Tuning a minibinder against a core-binding domain protein

The target is a core-binding (CB) domain-containing protein from an unclassified Kitasatospora, possibly just one domain of it.

Target sequence: MTLGSLVAVWSHTLVRNDYWPTPHPSRRPLDLHALPRLGARLAITITRADVERLVAALRAEGRLSIATINRVLATLKRVLEFGVRNGHLPNNPALYIRPLPRPA

The starting 94-residue minibinder: MSKKSLSAGGKVSEKEIEELRKEILKLLFDSDDSNIVEILYSLLLRFFRSSGAKLAYNKADFWTEYIMDAYEKSPKELEKVLDEFMKFIKKAAN

Folding the sequences together gives this model.
Amino acid sequence: MTLGSLVAVWSHTLVRNDYWPTPHPSRRPLDLHALPRLGARLAITITRADVERLVAALRAEGRLSIATINRVLATLKRVLEFGVRNGHLPNNPALYIRPLPRPA
Amino acid sequence: MSKKSLSAGGKVSEKEIEELRKEILKLLFDSDDSNIVEILYSLLLRFFRSSGAKLAYNKADFWTEYIMDAYEKSPKELEKVLDEFMKFIKKAAN
């Protein structure tokens, strides 16, 4: 299962709560900022270092605020944790990655 | 069973609902914590689990992302989504 497939399953699970039959907006930060770099990777092969490199790349590009990068990280942590709860992953490689310090 | 199935299994007072709204707003606007999204998720998950809600993880995931998406857009969008959240919880209180 690729990370992209895991995100799709996670997003579909949210819709299955029968709240609304519309595309869930929660994928958008991952679709724009995480999946271009990591989406084709098998989710089980993604390491802590891979996620740290993603965060560093987003920061280096300078297009996103620190708050937005931290949201991408937090959302990715939750998708990976969903993967652990559902037996797709043995552990969450991003669990202990600290968010970037917010500017004063 | 094609209707909204987001009802919580527990009873929640109007006071508890309003206190949750205040806690969310305090977190989003008064906190300097870099972990705001993670704290919001934990807050919502504890709320849904303590109220006996079915699919607590799914509900916490959905509302965390929906609230954070609105917060990043505008204060008006945030108030709209929080109103929807409060209505969702109030239905579950019956």

The target's site includes a helical face rich in positive charge (R71, K77, R78, R85), hydrophobic residues such as W10 and L14, and loops around Y19 and P99 to R102. All the structures and binding effects here come from computer prediction, not laboratory measurement.

Each variant is made from the parent sequence, meaning the best design so far. Substituted residues always belong to the binder, and the partners they touch belong to the target.

The first variant combines D32N and L55E, at loop positions that graze R102 and N17, respectively. It is predicted to be a stronger binder than the starting design, and both substitutions are kept. N32 remains peripheral, while E55 forms a salt bridge with R16 and a hydrogen bond to Y19, making it the likelier contributor.

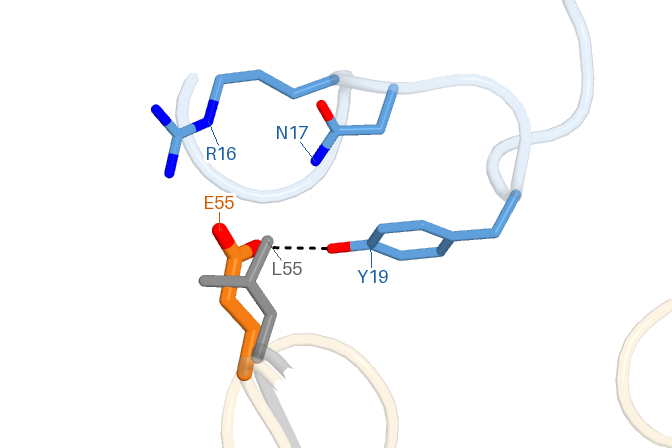
L55E beside target R16, N17 and Y19, with the old side chain gray, the new one orange and target residues blue. Here and below, any dashes link polar atoms that lie close in one sampled model; a bond that most other predictions lack is treated as absent in the text.

Y66L and D69E change helix 4, where Y66 has no steady partner and D69 brushes S26 and R71. The pair seems unfavorable to modelled binding. E69 pairs with R28, but among other shifts, binder D61 loses its salt bridge to R85 and binder F62 leaves L14. The new contacts may not repay those losses.

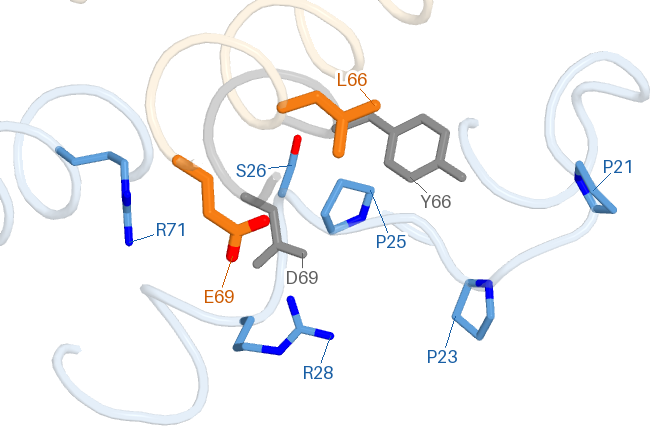
D69E and Y66L near target P25, S26, R28 and R71.

N35T, I36V, F62K and E65L come together. N35 rests on P99, I36 grazes R102, F62 lies against L14 and W20, and E65 bonds with R71, T75 and R78. Predicted affinity is lower than the parent's. K62 hardly reaches L14, and L65 cannot make glutamate's polar bonds. Putting charge on a hydrophobic patch while removing it beside arginines plausibly hurts.

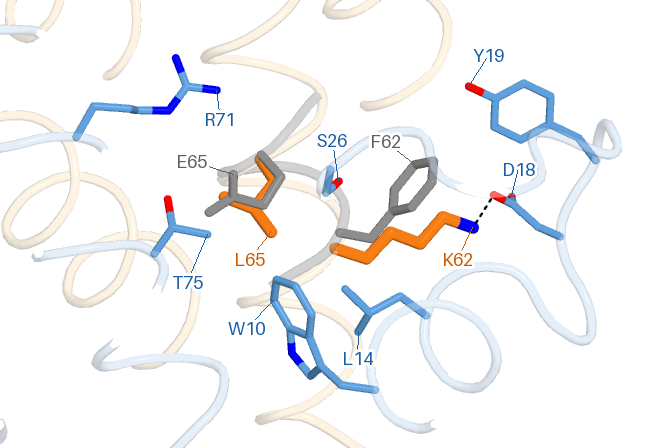
E65L and F62K with target W10, L14, S26, R71 and T75.

Consider D33N with E72G. D33 hydrogen-bonds to R102 through its backbone, and E72 forms a salt bridge with R71. Computed affinity is lowered. N33 keeps the backbone bond, but G72 has no side chain to offer R71, which is the more likely cost. Glycine may also loosen helix 4.

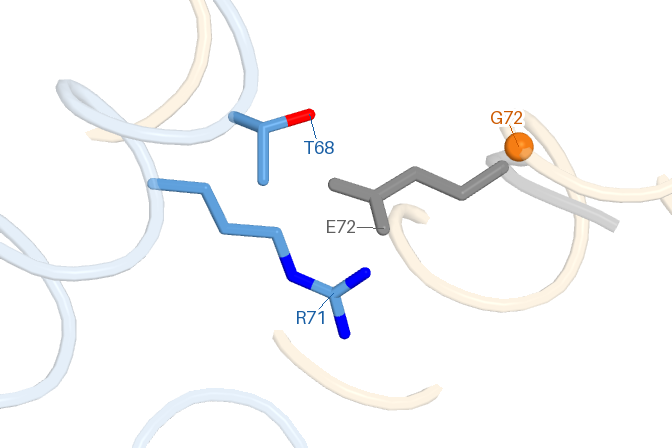
E72G beside target T68 and R71.

V37A and F88D replace a helix 3 valine that sits against R71 and A74 and a helix 5 phenylalanine that meets Y19. This binder is expected to bind more weakly than the parent sequence. A37 only skims A74 and D88 has no lasting contact, suggesting that lost hydrophobic packing is responsible.

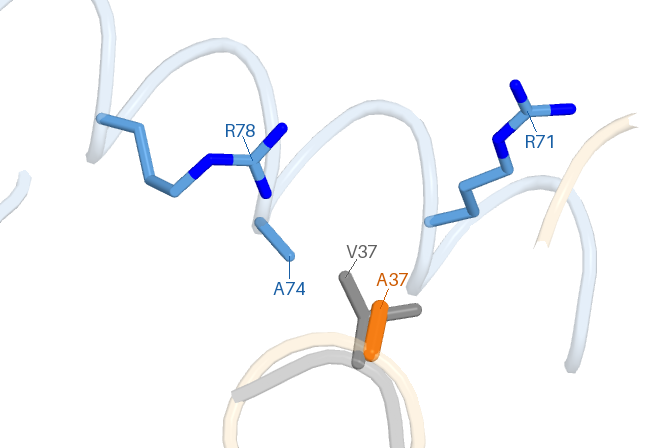
V37A with target R71, A74 and R78.

The next variant carries D61L and F88I. In helix 4, D61 hydrogen-bonds to W10, touches L14 and pairs with R78 and R85, while F88 leans on Y19. The variant is a far weaker binder in the prediction, with no reliable placement on the target. Leucine cannot sustain the aspartate's polar network, a probable cause, though F88I may contribute.

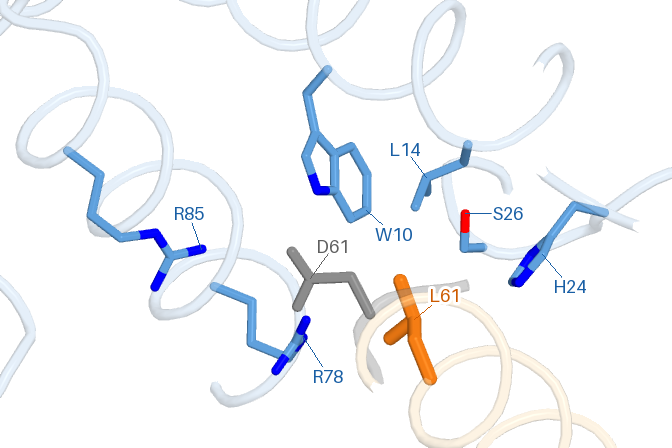
D61L among target W10, L14, R78 and R85.

V37L, Y57G, K59W and T64K alter V37's seat on R71 and A74, along with helix 4 residues touching R85, Y19 and R78, respectively. The set appears highly unfavorable to predicted binding, and no convincing complex emerges. Lysine beside R78 could be repelled, and glycine could weaken the helix, but the effects cannot be separated.

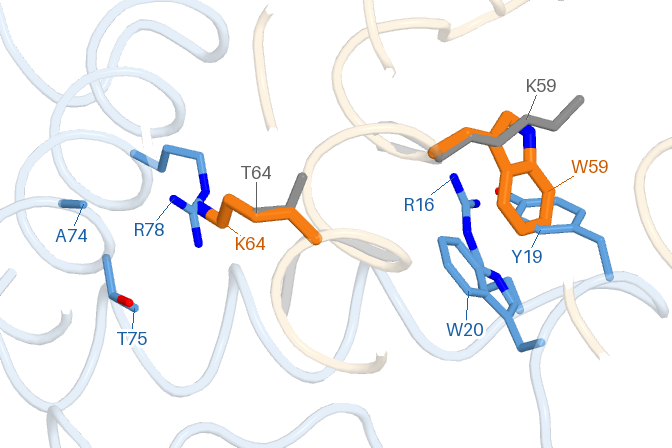
K59W and T64K laid onto the earlier design's pose, near target Y19, W20 and R78.

N32P and V37P put prolines where N32 brushes R102 and V37 meets R71 and A74. Modelled affinity is higher, and this becomes the parent sequence. Both prolines keep the same partners, so contacts do not explain the gain. Perhaps they stiffen the loop and the start of helix 3 in a useful shape.

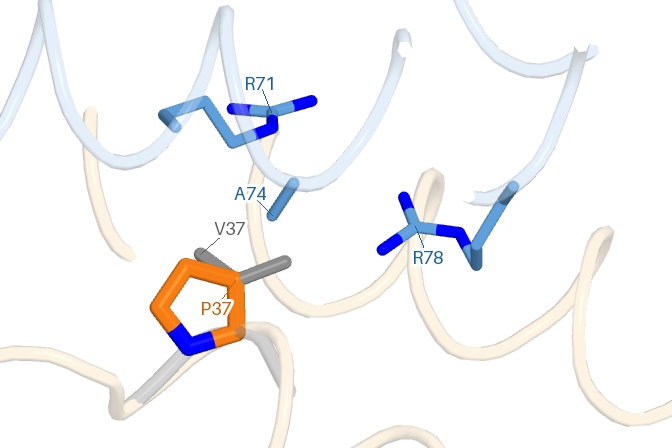
V37P against target R71, A74 and R78.

Take E38V with E72D. In helix 3, E38 lies against A74 and forms a salt bridge with K77, while E72 pairs with R71. Predicted affinity falls sharply, leaving the binding arrangement uncertain. Valine cannot complement the lysine's charge, and the shorter aspartate may fit R71 less well.

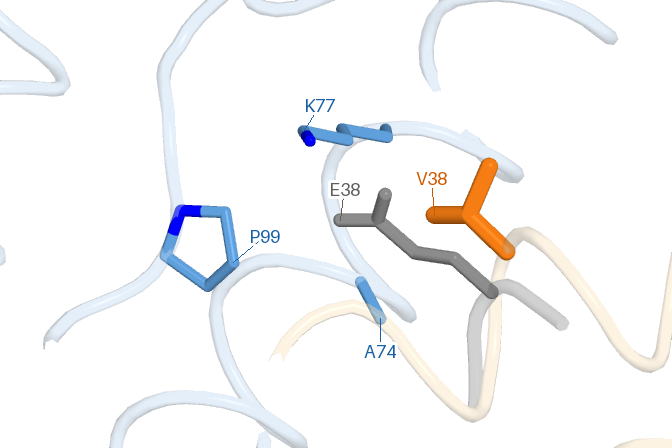
E38V near target A74, K77 and P99.

E72D now shortens the same partner of R71 alongside E84N, at a helix 5 position without steady contact. This binder is computed to bind more weakly than the parent. D72 keeps the salt bridge but loses its packing against R71, so length seems to matter. The milder decline also suggests that E38V drove much of the previous loss.

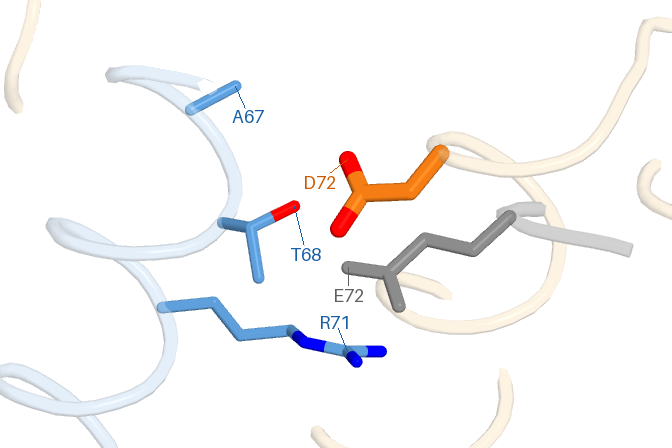
E72D beside target A67, T68 and R71.

Another variant joins P32N, S34A, N35A and Y41H. P32 and N35 graze the target's loop, S34 hydrogen-bonds to the backbone of L100 and R102, and Y41 in helix 3 rests on R78. This is the stronger predicted binder and becomes the parent sequence. N32 now also brushes P103 and A104, H41 stays on R78, and binder N58 gains a hydrogen bond to R85. Yet A34 gives up those serine bonds, and binder D61 and E65 lose their salt bridges to R78, so the contacts offer no clear explanation.

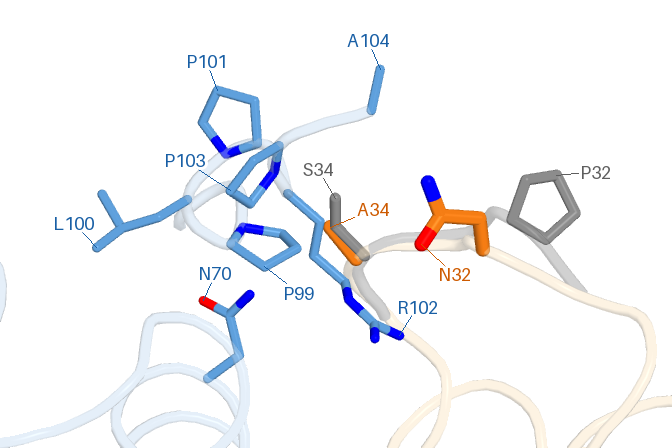
S34A and P32N with target N70 and the loop from P99 to A104.

D33E, A34V, M68E and E84N follow. D33 and E84 lightly touch R102 and T22, respectively, A34 bonds to N70 through its backbone and lies against P99 and R102, and M68 rests on R71. The combination looks unfavorable to computed binding. E68 gains salt bridges to R71 and R78, but V34 retains only P99. Valine, branched close to the backbone, may fit this loop poorly.

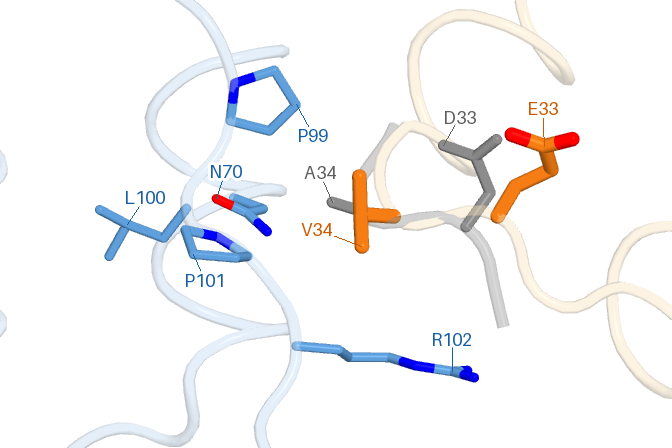
A34V and D33E near target N70, P99 and R102.

F29L changes a helix 2 residue with no steady target contact, and A34R replaces the alanine beside N70, P99 and R102. Predicted affinity is higher than the parent's, and both are carried forward. R34 keeps the N70 bond, hydrogen-bonds to the P99 backbone and extends along P99, L100 and P101, while binder N32 gains a hydrogen bond to R102. A closer fit to this loop is the likely benefit, although F29L could act indirectly.

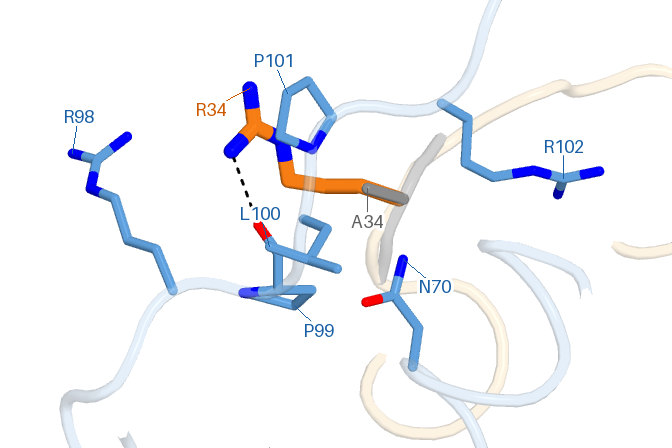
A34R with target N70, P99, L100 and P101.

Now consider E65L with E72N. Both glutamates pair with R71, and E65 also touches W10 and hydrogen-bonds to T75. Modelled affinity is greatly lowered, and the binder cannot be placed with confidence. As with the earlier substitutions at these positions, weakening the acidic grip on R71 is a plausible cause.

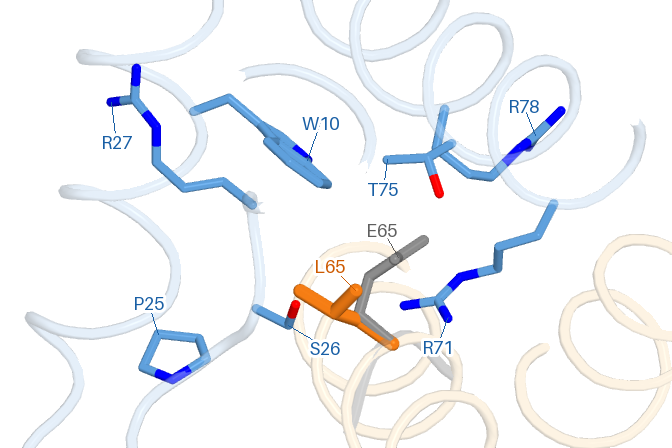
E65L laid onto the earlier design's pose, near target W10, R71, T75 and R78.

R34E reverses the charge lying along P99 to P101, and K54A trims a loop residue with no regular partner. This binder is predicted to bind more weakly than the parent sequence. E34 still lies along the target's loop but lacks the bond to the P99 backbone, and binder N32 loses its bond to the P103 backbone. Glutamate's side chain cannot donate a hydrogen bond to a carbonyl, which may contribute.

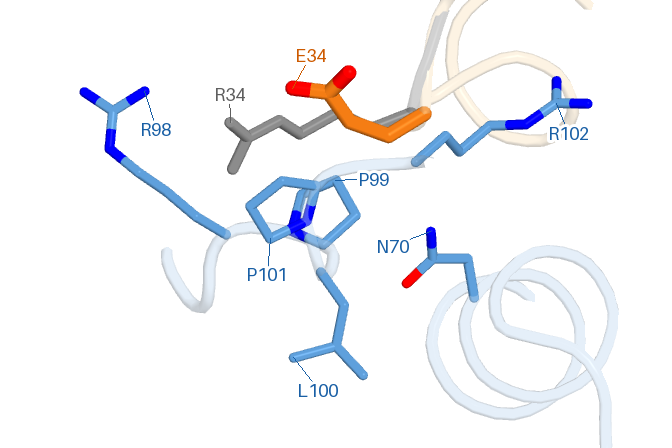
R34E beside target N70 and R98 to R102.

E38K and D61N replace two acidic residues. E38 lies against A74 and pairs with K77, while D61 hydrogen-bonds to W10, touches L14 and pairs with R85. Computed affinity is far below the parent's, and the binder has no well-defined position on the target. Lysine would probably be repelled by K77, and neutral asparagine cannot keep the salt bridge to R85, so either or both could be responsible.

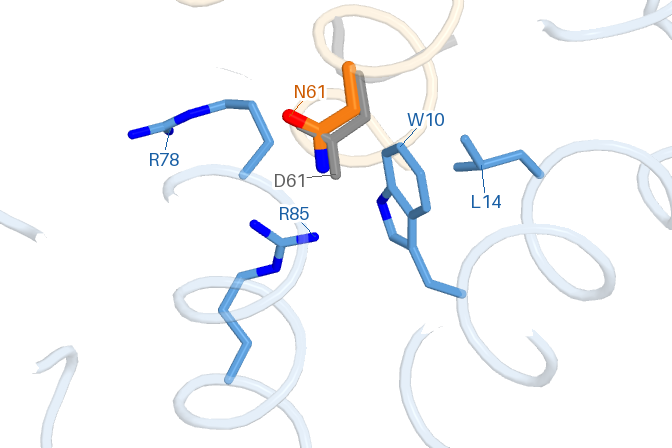
D61N laid onto the earlier design's pose, among target W10, L14, R78 and R85.

The variant with R34D and H41N shortens the arginine lying along P99 to P101 and the histidine resting on R78. It is expected to be a much weaker binder, and no dependable pose is found. The smaller side chains may give up packing on both the target's loop and its helical face.

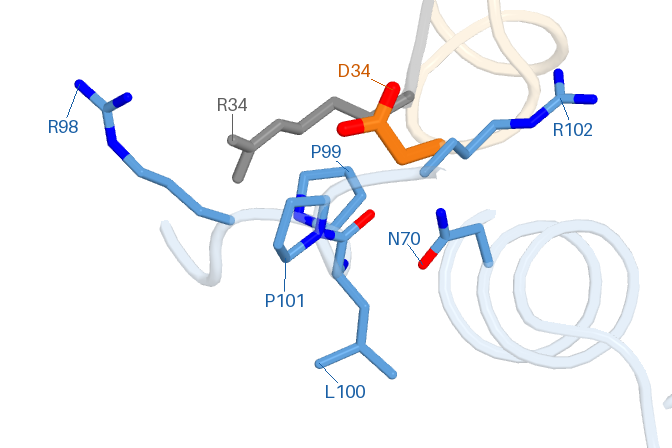
R34D laid onto the earlier design's pose, with target N70 and R98 to R102.

R34K and Y66K place lysines where R34 follows the P99 loop and Y66 skims H24. Together they seem strongly unfavorable to predicted binding, with no trustworthy complex to inspect. Lysine may not reproduce arginine's hydrogen bonding, or K66 may be repelled by this positively charged target.

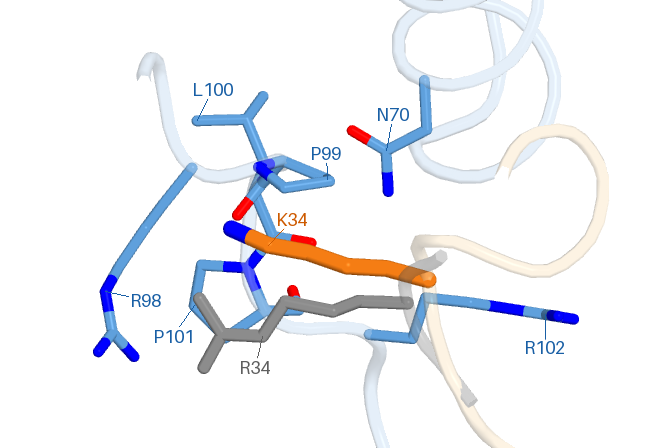
R34K laid onto the earlier design's pose, with target N70 and R98 to R102.

The best design overall is the variant that introduced F29L and A34R: MSKKSLSAGGKVSEKEIEELRKEILKLLLDSNDRAIPEILHSLLLRFFRSSGAKEAYNKADFWTEYIMDAYEKSPKELEKVLDEFMKFIKKAAN

It differs from the start by F29L, D32N, S34R, N35A, V37P, Y41H and L55E, and it is predicted to bind far better, with a confidently modelled interface.

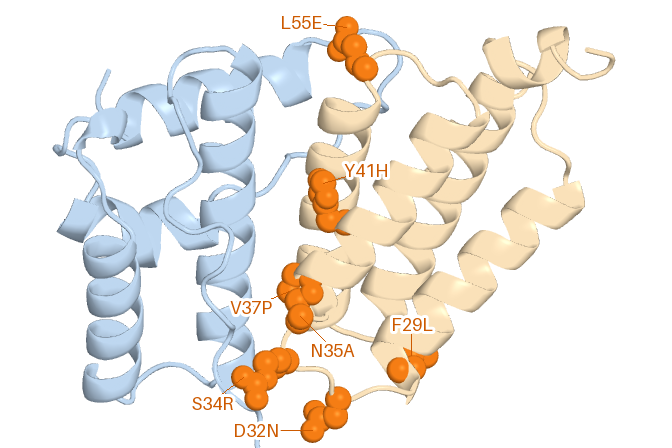
The whole final complex, with the target pale blue, the binder pale orange and the side chains that differ from the start as orange spheres.

Against this target, the predictions favor acidic side chains facing the basic helical surface: binder E38 for target K77, D61 for R85 and W10, and D69 with the longer E65 and E72 for R71. Around them they favor nonpolar packing, with binder P37 on R71 and A74, and aromatic rings at F62 for L14 and W20 and at F88 for Y19. The target's loops seem to suit hydrogen-bonding partners, with binder R34 along P99 to P101, N32 beside R102 and P103, and E55 near N17.

Because substitutions always came in groups, each preference is an inference. Still, the predictions argue against neutralizing or reversing the acids at binder positions 38, 61, 65 and 72, shortening E72, replacing R34, or bringing lysine to positions 62, 64 and 66, close to an already positive target surface.